Biochemist: What is the starting design, and how does it sit on its target?

The target is a bacterial RidA family protein: MARRSIDIEGFEHSNPIPAATRVGPLVMSSITPPFNPGGRSVPDTLEEQIDNLFTHVGKMLEAAGASWDHMAKMTFYVTDPVASRNALNGPWERFFPDPQSRPARHNLQVPDTGGKVLISCTFVAYVED

The starting antibody Fv is: VH: QITLKESGPTLVKPTQTLTLTCTVSGFSVTSAGVNWIRQPPGKALEWLGVILARGKKYYNAAFMSRLTITKDNSKNQVVLTMNNMDPVDTATYYCARDEGGDFSLQFAYWGQGTLVTVSS VL: DIQMTQSPSSLSASVGDRVTITCKASQDIDEYVAWYQQKPGKAPKLLIYDASKRHTGVPDRFSGSGYGTDFTFTISSLQPEDIATYFCQQEDTPKRTFGQGTKLEIK

Computed backbone of the complex, before any changes:
């Protein structure tokens, strides 16, 4: 299986890493920040940052030849785990409406060093033959 | 020690193609992006474009039609090619390295610059 | 394009003076402003990034502040070696844009 690096506009890293990678049926992302389109600014609210994350992940899935139905796991890196779990549930149920067919979800608390980012994520997707 | 150095012609006639080479040491062009930035005499700096560590290129839309940035990984060099030069393109041309933050856009490492004069 | 409007365009001050230069962005760019010093015939030198963080080796007399659209660069006690042109850069979007610069002279 050849490994294919995946990029989307606005997530070109300074370091030699891609936005995501696909190895056969497996798609994995690098860290995805909640940037507003076209730059590094982030919106003020947790809910808006989550909306940006889901927009960016959707673009990475599409560029990888995958869809939301292929999502296996999303890991969220958060400054406030309780607030983030609560804020994620609405989008989670909208993107994954069948309660018997949802990806794994995990929130990990990370230190806040004074930045505006409240939530970032990585994902793993699996594309069936 | 991280260094960048621009080299190439200092005088170019109108309509000719400018080719400048940025030679870097202390880092690999496969590990960090290299940008081209110019400064017309007495004027603000203008970002021209970048070639990223993995080879993807981005250009300032104002120059996109006549600008090409390429690199030679084995020589650790980045090359700027700018077609159809005009006297308004007279400037000091710099190369500069991307910083180590994943999305950082400031420049800590610059070449010394080379003045390119475009005149008959 | 994000426009960076810098003021003043030139400034004369005495050694020991506090010097303040401002930069206004045409849109909200959070903290994403860098400040540079450029001496005649030399490449720019990075002093401040992310509005307020000093680059390694930059003396304490150089500082920056601001958020959103309005940004300030300060030299707390001007030294003779600080004669230079100073300018800002927005670091929010990939098409970097720069202020026109402030030429600083010693009286």

Structural biologist: All structures and binding effects here are computed, not measured. H: and L: mark the antibody's heavy and light chains, target residues have no prefix, and numbering runs sequentially along each chain.

The antibody mainly grips loops. In CDR-H3, H:F103 lies against F11, H13, P33, F35 and R40, while the preceding backbone hydrogen-bonds to S14 and N15. CDR-H2 forms salt bridges from H:R54 to D7 and H:K56 to E12. L:Y32, L:E91 and L:D92 gather around R40, and L:D30 pairs with K116.

Biochemist: What happens in the first trial, H:F103->S?

Structural biologist: It gives a predicted loss. Serine keeps the backbone hydrogen bond to R40 and adds one to S14, but the ring's packing against F11, H13, P33, F35 and R40 disappears. A small polar group probably cannot cover that surface. The starting design remains the baseline.

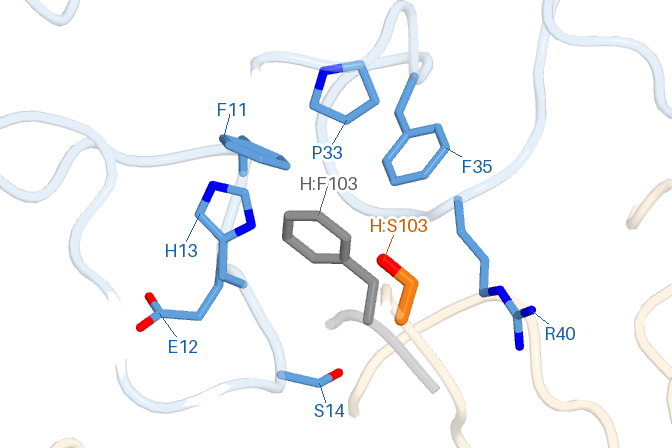
H:F103->S near F11, H13, P33, F35 and R40, with the old side chain gray, the new one orange and target residues blue. Dashes in these pictures mark polar contacts in a single prediction; the text counts only contacts that most of the models share.

Biochemist: And H:Q106->E, further along CDR-H3?

Structural biologist: Predicted binding is essentially unchanged. Neither the amide nor the acid makes a lasting target contact. Elsewhere L:Y67 settles against K116, without evident benefit, and the mutation is not kept.

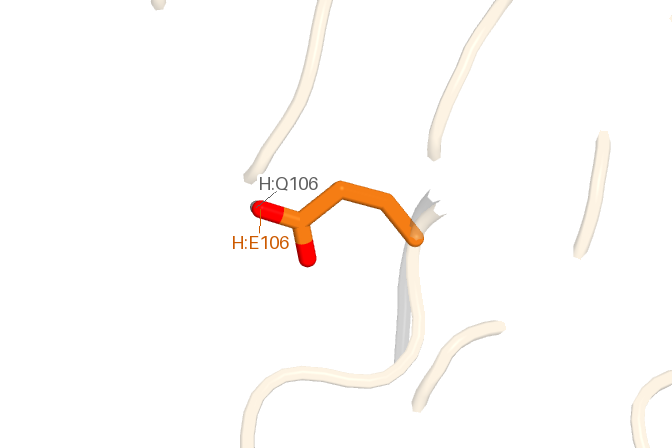
H:Q106->E, with no target residue near enough to draw.

Biochemist: What about L:P94->N in CDR-L3?

Structural biologist: It is expected to bind about as well as the baseline. Proline only grazes G38, and asparagine finds no consistent partner. Contacts shift around E12, S14 and R40 to little net effect, so proline stays.

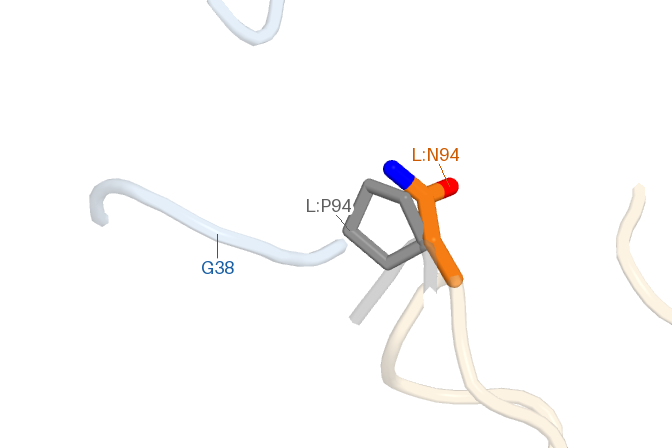
L:P94->N beside target G38.

Biochemist: How does H:F103->V fare?

Structural biologist: It is predicted to bind far more weakly. No reliable placement on the target emerges, so there are no new contacts to interpret. My inference is that valine, although hydrophobic, is too short to span the ring's patch. Phenylalanine stays.

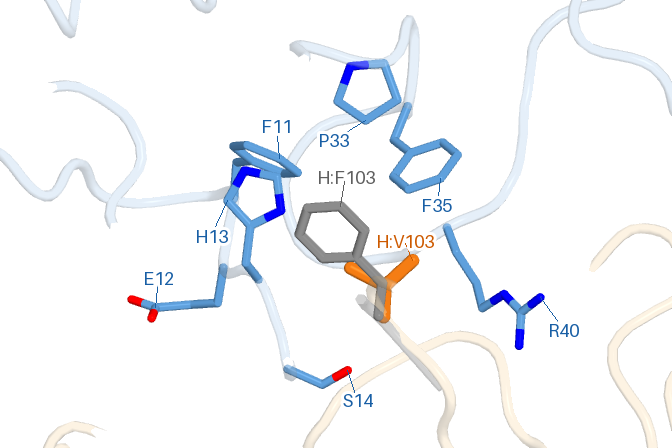
H:F103->V with target F11, H13, P33, F35 and R40.

Biochemist: What does H:T30->M do in CDR-H1?

Structural biologist: The prediction hardly moves. Both side chains merely brush P16, suggesting an edge position where extra hydrophobic length has little to meet. The baseline stands.

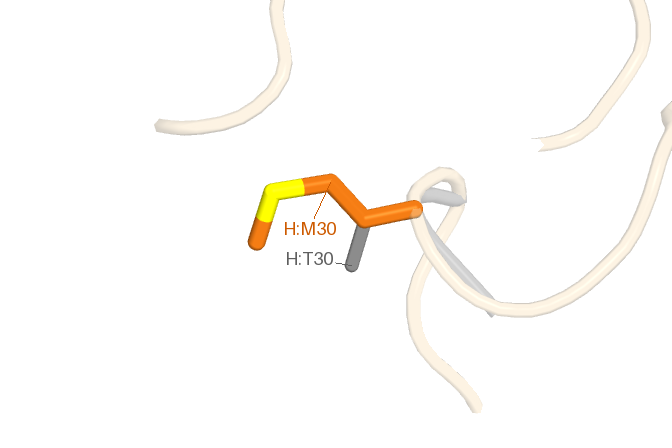
H:T30->M, with no target residue within drawing range.

Biochemist: And H:L105->R in CDR-H3?

Structural biologist: That is a predicted gain, and it becomes the baseline. Leucine rests against R40, whereas arginine only skims G10, E12, G39 and R40, so its own contacts explain little. In CDR-H2, however, H:K56 gains a salt bridge to E9 and packing against E12, and H:Y58 hydrogen-bonds to the G10 backbone, while L:E91 loses its backbone bond to R40. The benefit may be indirect, or reflect a positive charge suiting the acidic E9 and E12 loop.

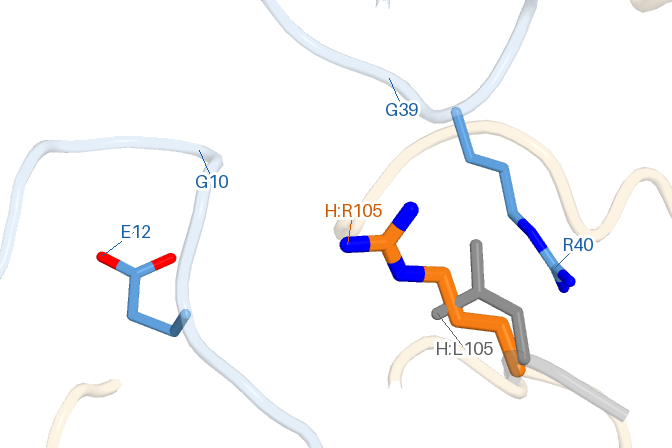
H:L105->R among target G10, E12, G39 and R40.

Biochemist: On that background, what comes of H:F103->Y?

Structural biologist: The design is expected to be a stronger binder, so tyrosine is carried forward with H:R105. The ring retains the baseline's contacts with E12, H13, P33, F35 and R40, though it leaves F11. Next door, H:D102 trades a hydrogen bond to N15 for a backbone bond to H13. Keeping an aromatic ring probably preserves the fit, but the hydroxyl shows no hydrogen bond of its own, and the source of the gain is uncertain.

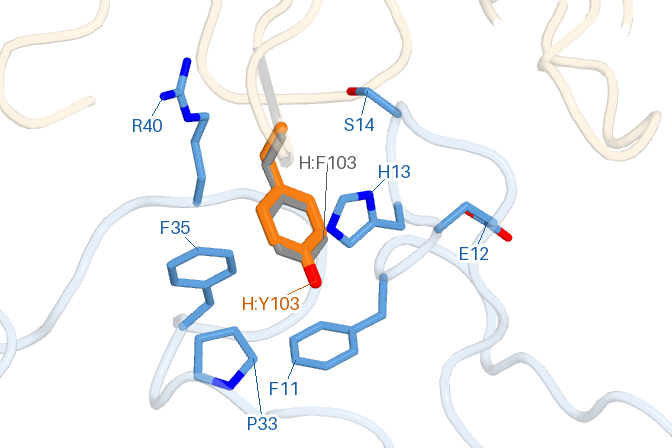
H:F103->Y with target F11, E12, H13, P33, F35 and R40.

Biochemist: What is the effect of L:E91->Y in CDR-L3?

Structural biologist: A predicted loss, so glutamate stays. Its salt bridge to R40 gives way to a glancing contact from tyrosine. The bridge from L:D30 to K116 and the backbone bond from H:G101 to S14 also go. A neutral ring seems a poor substitute for the carboxylate facing that arginine.

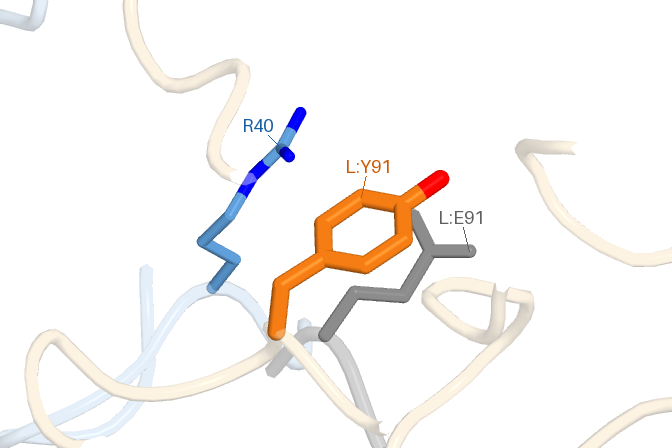
L:E91->Y beside target R40.

Biochemist: How about H:S104->A in CDR-H3?

Structural biologist: It is neutral in the prediction. Both residues bond to S14 through their backbone, which presumably makes the serine hydroxyl dispensable. H:R105 no longer sits close to the like charge of R40, but that brings no evident advantage, and serine is retained.

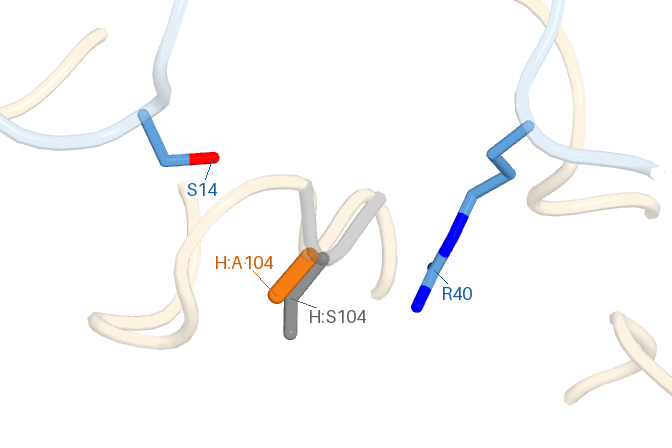
H:S104->A with target S14 and R40.

Biochemist: What does H:Q106->E do on the present baseline?

Structural biologist: Again, no appreciable change is predicted. Neither residue engages the target steadily, even with arginine now adjacent, and glutamine stays.

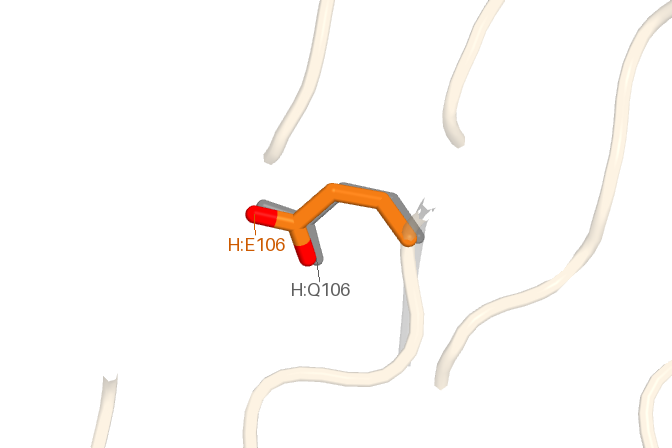
H:Q106->E, with no target residue close enough to show.

Biochemist: And H:Y103->L?

Structural biologist: This is expected to be a much weaker binder. Leucine still reaches F35 and R40, but loses the ring's packing against E12, H13 and P33. Hydrogen bonds from H:Y58 to G10 and H:G100 to N15 vanish too. New salt bridges, H:R105 to E12 and L:D50 to R40, do not compensate. Together with serine and valine, this suggests that the site needs a broad, flat ring. Tyrosine stays.

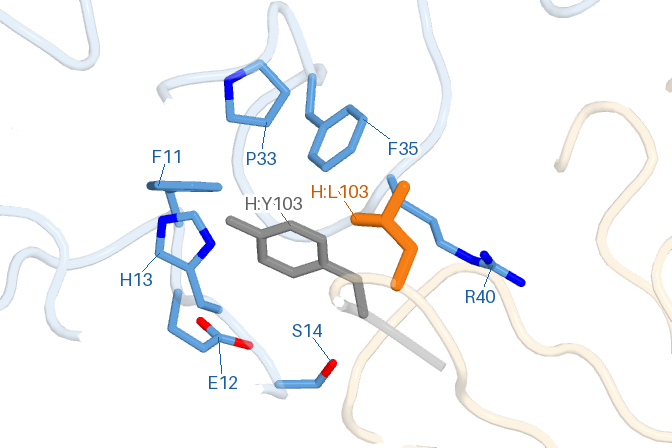
H:Y103->L with target E12, H13, P33, F35 and R40.

Biochemist: Back in CDR-L3, what happens with L:D92->Y?

Structural biologist: There is a large predicted loss, and the mutation is dropped. Aspartate hydrogen-bonds to the backbone of R40 and S41, and its own backbone pairs with that of R40. Tyrosine lies against G39, R40 and S41 but makes none of those bonds. The salt bridges from L:E91 to R40 and L:D30 to K116 also break, so the bulky ring may disturb the light chain's wider polar network.

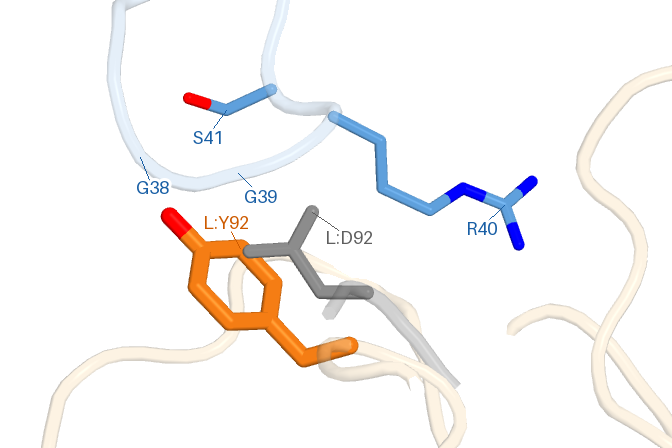
L:D92->Y alongside target G38, G39, R40 and S41.

Biochemist: What about H:R105->L, with H:Y103 in place?

Structural biologist: It is predicted to bind much more weakly. Leucine restores packing against R40 and removes the neighboring like charge. H:Y103 also picks up F11, and L:E91 regains its backbone bond to R40, so the contacts explain the outcome poorly. One clue is that the bond from H:Y58 to G10, which arrives with arginine, leaves with it. Arginine may help seat CDR-H2, and it stays.

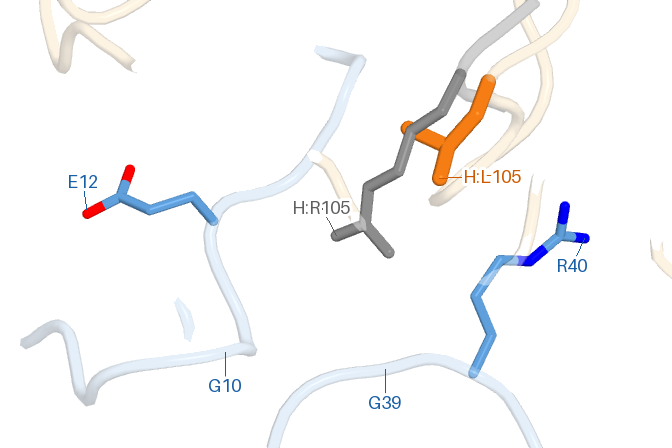
H:R105->L among target G10, E12, G39 and R40.

Biochemist: How does H:E99->N in CDR-H3 compare?

Structural biologist: Predicted binding is level with the baseline. Glutamate has only a marginal contact with S14 and asparagine has no persistent one, so this charge seems to matter little. The mutation is not adopted.

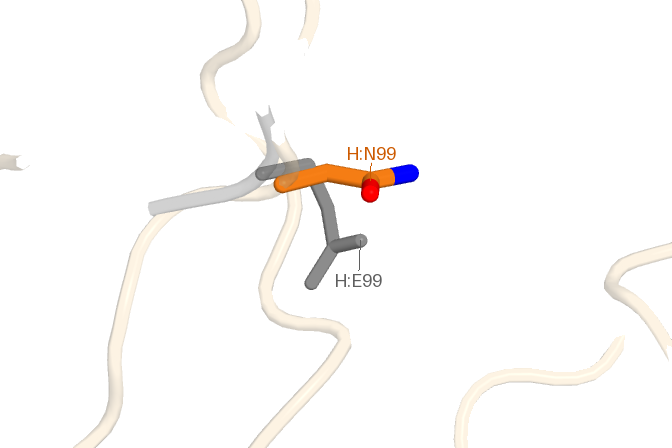
H:E99->N, with no target residue near enough to appear.

Biochemist: And H:K57->I in CDR-H2?

Structural biologist: No real difference is expected. Although its neighbors H:K56 and H:Y58 engage the acidic loop, neither lysine nor isoleucine here holds a target contact. Lysine remains.

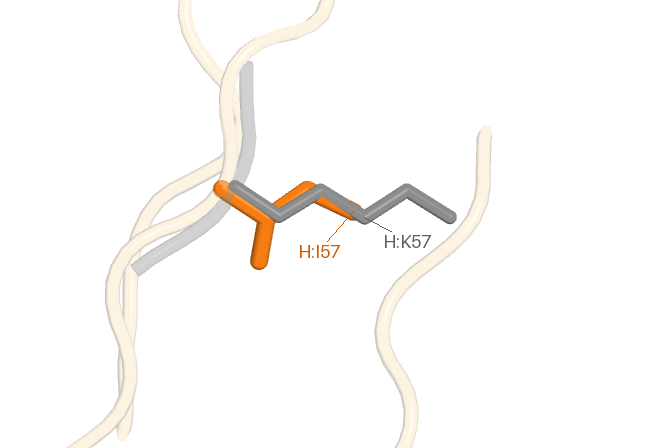
H:K57->I, without any target residue in drawing range.

Biochemist: What does H:G100->P do in CDR-H3?

Structural biologist: It leaves predicted binding about the same. The backbone hydrogen bond to N15 survives. Proline has no amide hydrogen, so that bond presumably uses the carbonyl, and the loop appears to tolerate the added constraint. Glycine is kept.

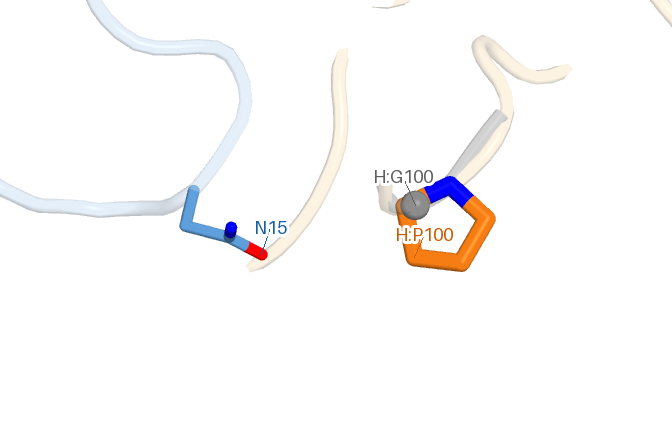
H:G100->P beside target N15.

Biochemist: Which design is best overall?

Structural biologist: The one carrying H:F103->Y/H:L105->R. It is predicted to bind far more tightly than the start, with moderate confidence in the modelled interface.

Its sequence is: VH: QITLKESGPTLVKPTQTLTLTCTVSGFSVTSAGVNWIRQPPGKALEWLGVILARGKKYYNAAFMSRLTITKDNSKNQVVLTMNNMDPVDTATYYCARDEGGDYSRQFAYWGQGTLVTVSS VL: DIQMTQSPSSLSASVGDRVTITCKASQDIDEYVAWYQQKPGKAPKLLIYDASKRHTGVPDRFSGSGYGTDFTFTISSLQPEDIATYFCQQEDTPKRTFGQGTKLEIK

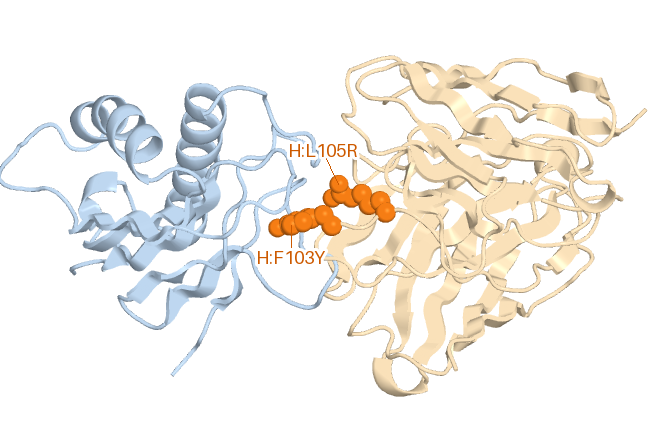
The whole final complex, with the target pale blue, the binder pale orange, and H:Y103 and H:R105 as orange spheres.

Biochemist: So what does this target want from a binder?

Structural biologist: The predictions favor an aromatic ring at H:103 against H13, P33, F35 and R40, with tyrosine ahead of phenylalanine, and they disfavor serine, valine and leucine there. At H:105 they prefer arginine to leucine, despite nearby R40, possibly through effects at the acidic loop. In the light chain they favor keeping L:E91 for its salt bridge to R40 and L:D92 for its bonds to the R40 and S41 backbone, and avoiding tyrosine at either position.

H:R54, H:K56 and H:Y58 supply charged and polar partners for D7, E9 and E12, and L:D30 does so for K116, though no trial tests them directly. The substitutions tried at H:100 and H:104, which bond through their backbone, are tolerated, while those at positions with little target contact offer no predicted gain.